# Mutating a minibinder against a spider RNase H-like domain

The starting design was a 92-residue helical minibinder that lay with its first two helices against a reverse transcriptase RNase H-like domain-containing protein from the spider Araneus ventricosus. The target sequence may represent just one domain of that protein.

Target sequence: MAKATLLYHPSVDAKLALVTDSRDFAMGGVLQEISSNGPKPLGFFPKKLSPTQCKYSTYDRELLAAYSAIQHFRHLLEARVFTLYVDHKPLIFAFKQKQGKATPRRLKQLDFISQFTTDIKCLPGKGNVVADTLSRICEIQFSSLSDLEL

Starting design: SYEARQAALRSLLNFIRRMAPSIIFFARVAKQDESVSPAERRKAVEALANVFENMFRKGDQLFDKFGASDELKKELAELHKEYTAEMEKIQQ

On the binder's first helix, F25, F26 and V29 covered the target's strands around D21 to V30, while F15, R18, M19 and S22 gathered at target F44. On the second helix, A44, L48, V51, M55, K58 and L62 followed the target's helical stretch from G127 to F142, and K65 formed a salt bridge with target E149.

Nothing was measured in the lab: the structures were predicted, and each effect was judged from the modelled interface. Every variant was built on and compared with the template, the best design up to that point. All mutations were in the binder.

## F26M and K58R

F26 rested on target G28, G29, V30 and V130, and K58 lay against target F142. With both replaced, computed binding went down sharply, and the complex could not be modelled reliably. A flexible methionine may have covered the glycines less well than a flat ring, though the arginine could also have contributed.

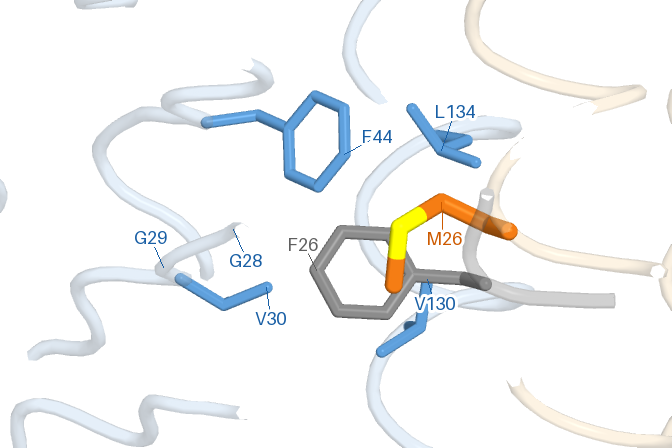
F26M near target G28, G29, V30, F44, V130 and L134, with the old side chain gray, the new one orange and target residues blue. These views use one predicted model apiece and draw its polar contacts as dashes; the text follows the consensus of the predictions, so the two can differ.

## F25Y

F25 spread across target D21, S22, R23, A26, M27 and G28. Adding a hydroxyl to its ring made the modelled interaction far weaker and left the binder's placement uncertain. As the only change, tyrosine accounted for the loss, perhaps because the site had neither room nor a hydrogen-bond partner for the hydroxyl.

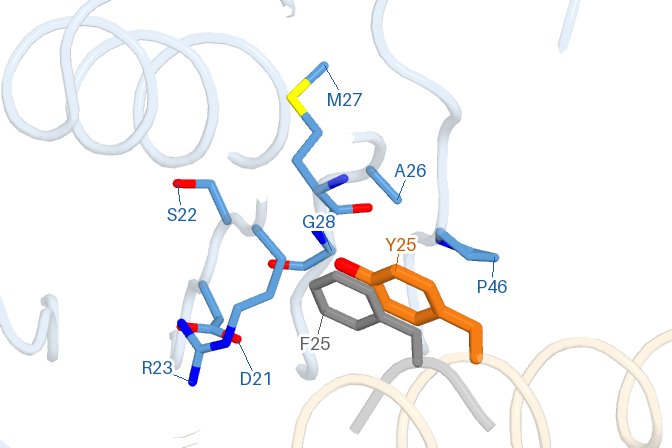
F25Y near target D21, S22, R23, A26, M27, G28 and P46.

## R5F and F66P

R5 only grazed target L150, while F66 leaned on target S146 and E149. Predicted affinity was essentially unchanged. F5 settled against target L148, E149 and L150, and binder Y2, A8 and L9 also picked up contacts with this tail, whereas P66 merely brushed L150. Gains and losses may have cancelled, or the tail may have mattered little.

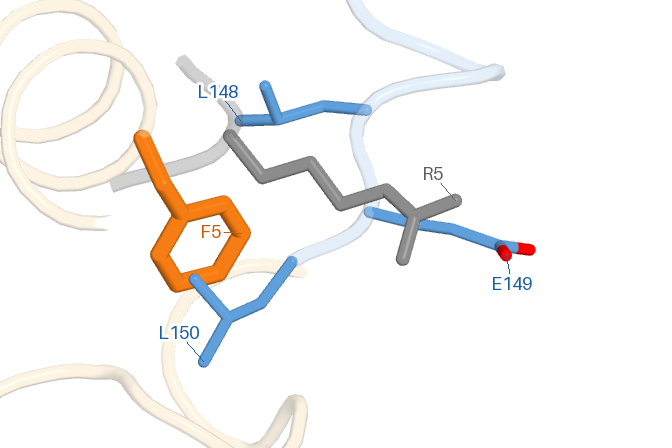
R5F beside target L148, E149 and L150.

## R18K and R28E

R18 lay against target F44, and R28 made only glancing contact with target D24. The modelled interaction got stronger, and this variant became the template. K18 still touched F44, while E28 had no lasting partner on the target. These contacts did not explain the gain, and neither mutation could be credited alone.

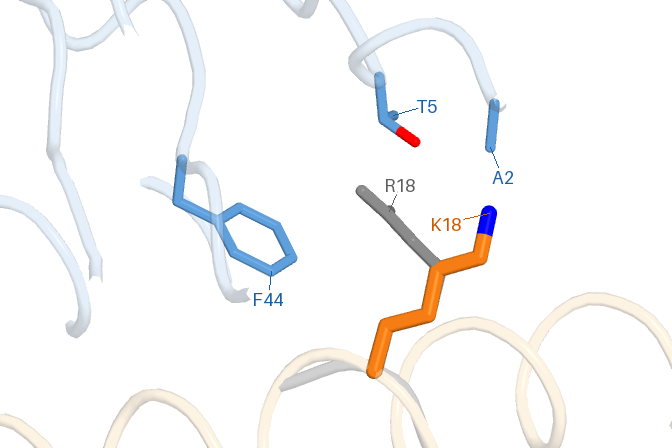
R18K with target A2, T5 and F44.

## F25K and D33P

F25 covered the target patch from D21 to G28, and D33, in the loop after the first helix, sat near the like-charged target D87. Predicted affinity decreased steeply, and no dependable binding arrangement emerged. Any relief of charge repulsion was probably outweighed by trading the ring for a charged chain, although proline may also have distorted the loop.

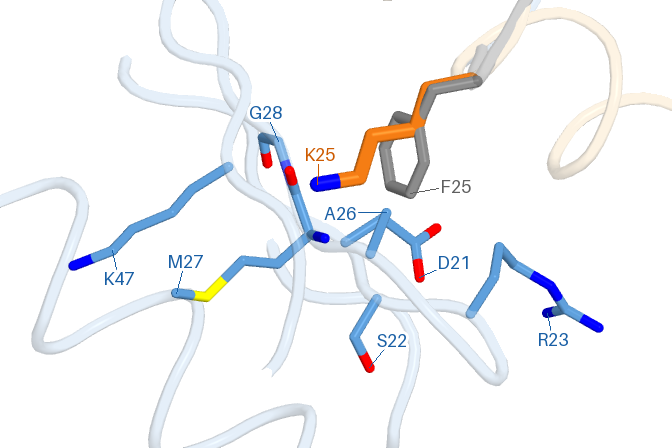
F25K, laid onto the template's pose, near target D21, S22, R23, A26, M27, G28 and K47.

## S35L

S35, in the same loop, just reached target P124 and G125. With leucine there, computed binding held about level. L35 packed against target C122 and P124, but this added contact at the rim was perhaps too exposed to help.

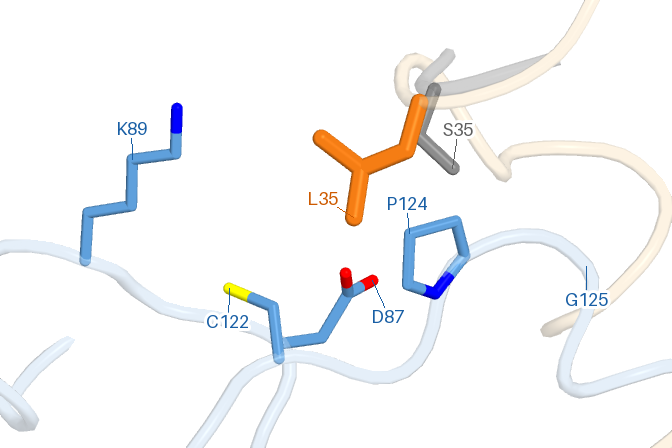
S35L with target D87, K89, C122, P124 and G125.

## F25V and V51I

These mutations replaced the ring over target D21 to G28 and a valine touching target A131, L134 and S135. The modelled interaction became much weaker. V25 reached only target A26 and M27, and I51 no longer touched L134. Valine, though hydrophobic, was probably too short to stand in for the ring, but the isoleucine may have shared in the loss.

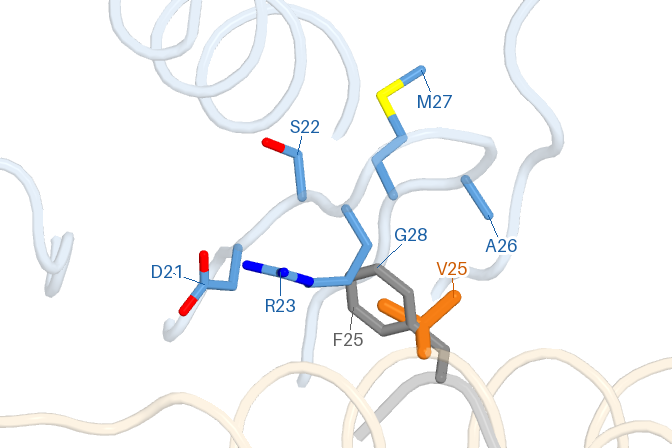
F25V near target D21, S22, R23, A26, M27 and G28.

## F25P and E40K

Here the F25 ring on the target's strands was exchanged along with E40, a second-helix residue with no consistent target contact. Computed binding went down a long way. P25 touched target S22, R23, A26 and M27 but missed D21 and G28, and K40 found no partner. Binder F26 gained contact with target D21, and binder E28 with target R23. Proline was the likelier cause, since it covers less surface and disrupts a helix's backbone hydrogen bonds.

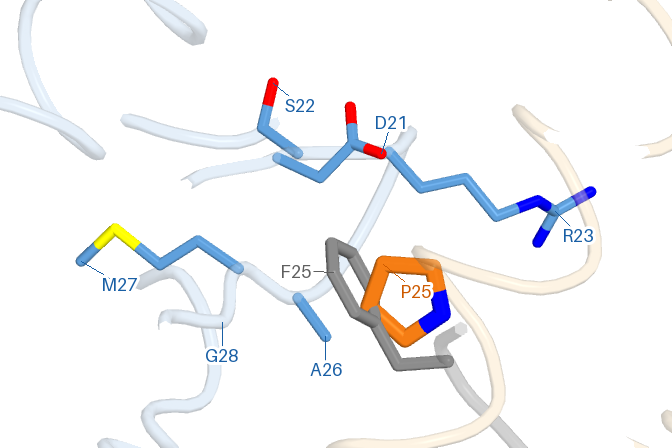
F25P near target D21, S22, R23, A26, M27 and G28.

## S22R and L62V

Binder S22 sat against target F44, and L62 touched target F142, L145 and S146. The pair brought a large decrease in predicted affinity, with no trustworthy model of the complex. Arginine may have crowded a spot that suited a small residue, or valine may have fallen short of the target helix.

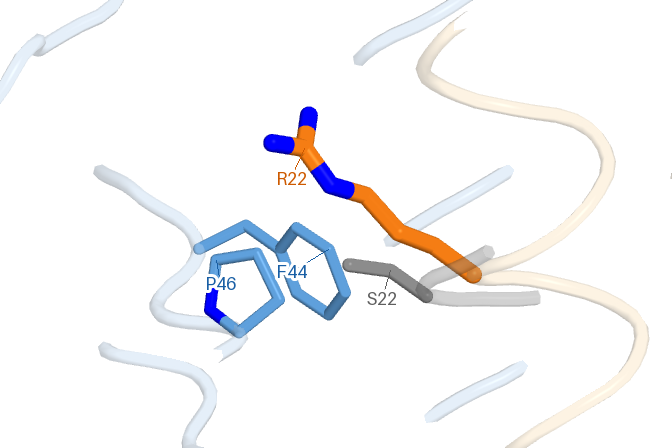
S22R beside target F44 and P46.

## F26W

In the template, F26 still lay on target G28, G29, V30 and V130. Predicted affinity increased with tryptophan, and the mutation was carried forward in a new template. W26 kept those contacts and extended to target V19, T20, D21 and L134. Because glycines have no side chains, they probably left a hollow that the broader ring filled better, linking the target's strands and helix. This reading was also consistent with the earlier methionine variant.

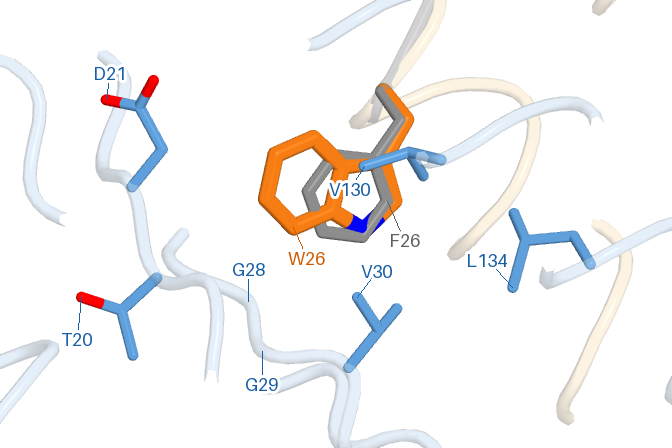
F26W among target T20, D21, G28, G29, V30, V130 and L134.

## K58Y

K58 lay along target F142. Swapping it for tyrosine left the modelled interaction about as strong as before. Y58 touched the same residue, and binder L62 picked up target S146. The lysine's hydrocarbon stem may already have supplied what packing this spot could use.

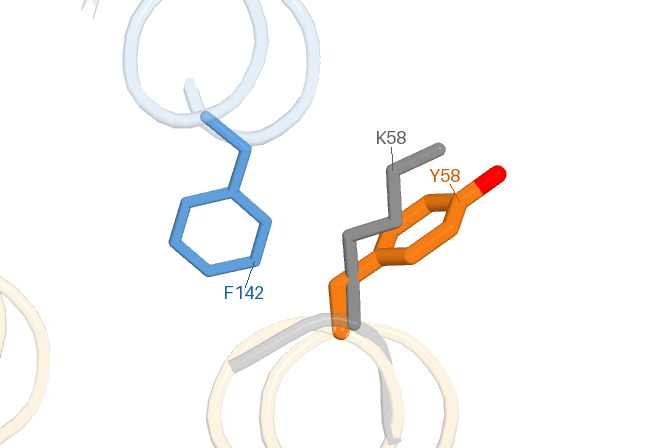
K58Y next to target F142.

## A8M and L48E

A8 skimmed target L145, while L48 pressed on target A131. Computed binding went down heavily, and the binder's position could no longer be predicted with confidence. Putting a charge against a nonpolar helix face was the more plausible cause, although the larger methionine was never tested separately.

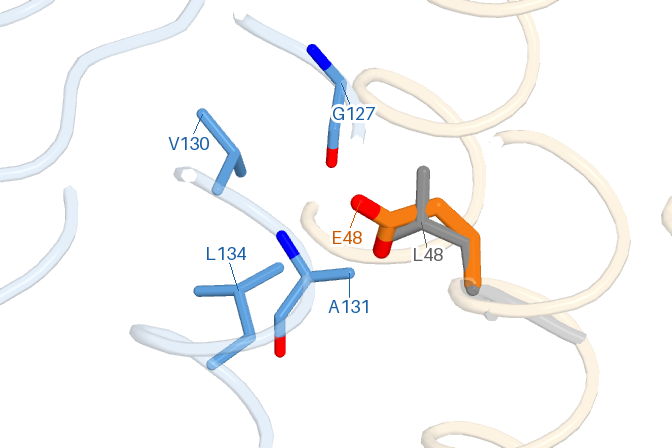
L48E, laid onto the template's pose, near target G127, V130, A131 and L134.

## K65N

K65 formed the salt bridge with target E149. Asparagine made little difference to predicted affinity. N65 held no regular contact with the target, and binder L62 lost touch with target L145. The salt bridge apparently added little, as is common for ion pairs exposed to water.

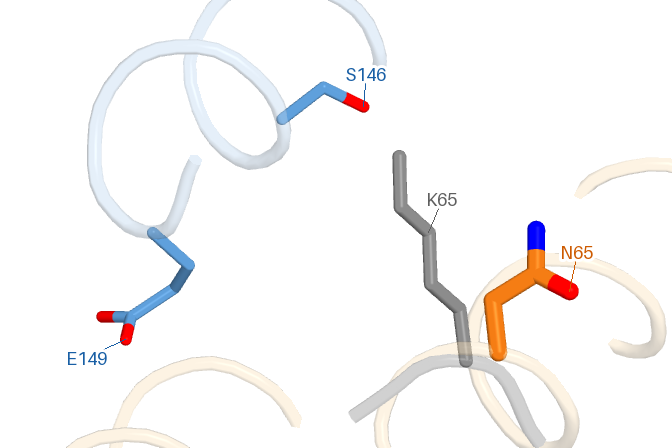
K65N with target S146 and E149.

## Q32N

Q32 had hydrogen-bonded to target R23 in the starting design and simply rested against it in the template. Computed binding stayed much the same when the side chain was shortened. N32 still reached R23, which suggested that either amide would serve.

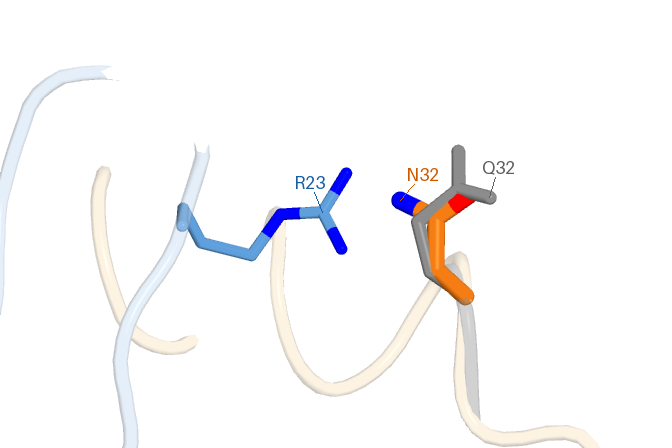
Q32N beside target R23.

## F25S and A30M

F25 spanned the patch from target D21 to G28, and A30 lightly touched target G127. The modelled interaction was far weaker. S25 hydrogen-bonded to target D21 and touched R23, while M30 reached target K126 and G127. Elsewhere, binder W26 lost target G29, Q32 lost target R23, and D33 no longer sat near target D87. The new contacts probably could not replace the ring's broad coverage, though methionine may also have shifted the helix.

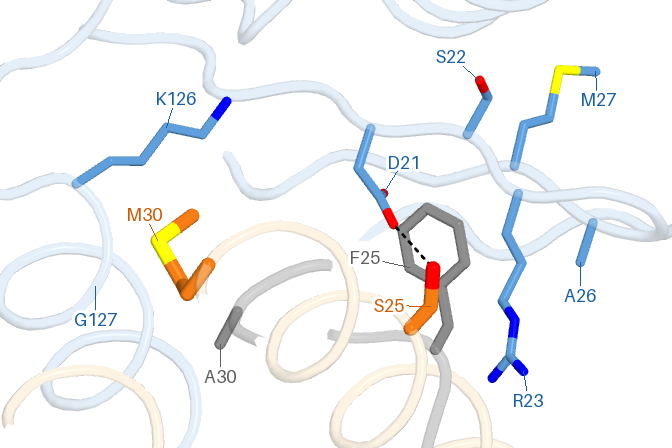
F25S and A30M near target D21, S22, R23, A26, M27, K126 and G127.

## The final design

The best design carried R18K, R28E and F26W. Its interface was modelled with confidence, and its predicted affinity was far higher than that of the starting design.

Final design: SYEARQAALRSLLNFIRKMAPSIIFWAEVAKQDESVSPAERRKAVEALANVFENMFRKGDQLFDKFGASDELKKELAELHKEYTAEMEKIQQ

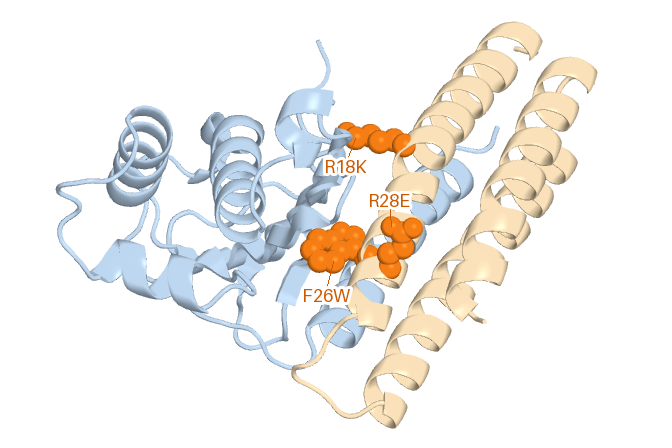
The final complex, with the target pale blue, the binder pale orange and the side chains that differ from the start as orange spheres.

## What this target wants

The predictions favored neighbouring aromatic rings on the target's strands: phenylalanine at binder position 25 and tryptophan at 26. Every variant that replaced F25 lost heavily in computed binding, although only tyrosine was tested alone. They also favored K18 and E28, taken as a pair.

Binder L12, F15, I16, M19, L48, V51, M55 and L62 formed the surrounding hydrophobic face, against target F44 and the helical stretch from A131 to L145. Most were never mutated, so the case for keeping them nonpolar rested mainly on their contacts. The paired mutations suggested, less firmly than a single change would, avoiding a charge at binder position 48, a bulky residue at 22 and a shorter one at 62.

At the rim, Q32N, S35L, K58Y, K65N and the R5F and F66P pair were all tolerated without a predicted gain. The models favored a close fit over the target's glycine-containing strand more than extra contacts at the edges.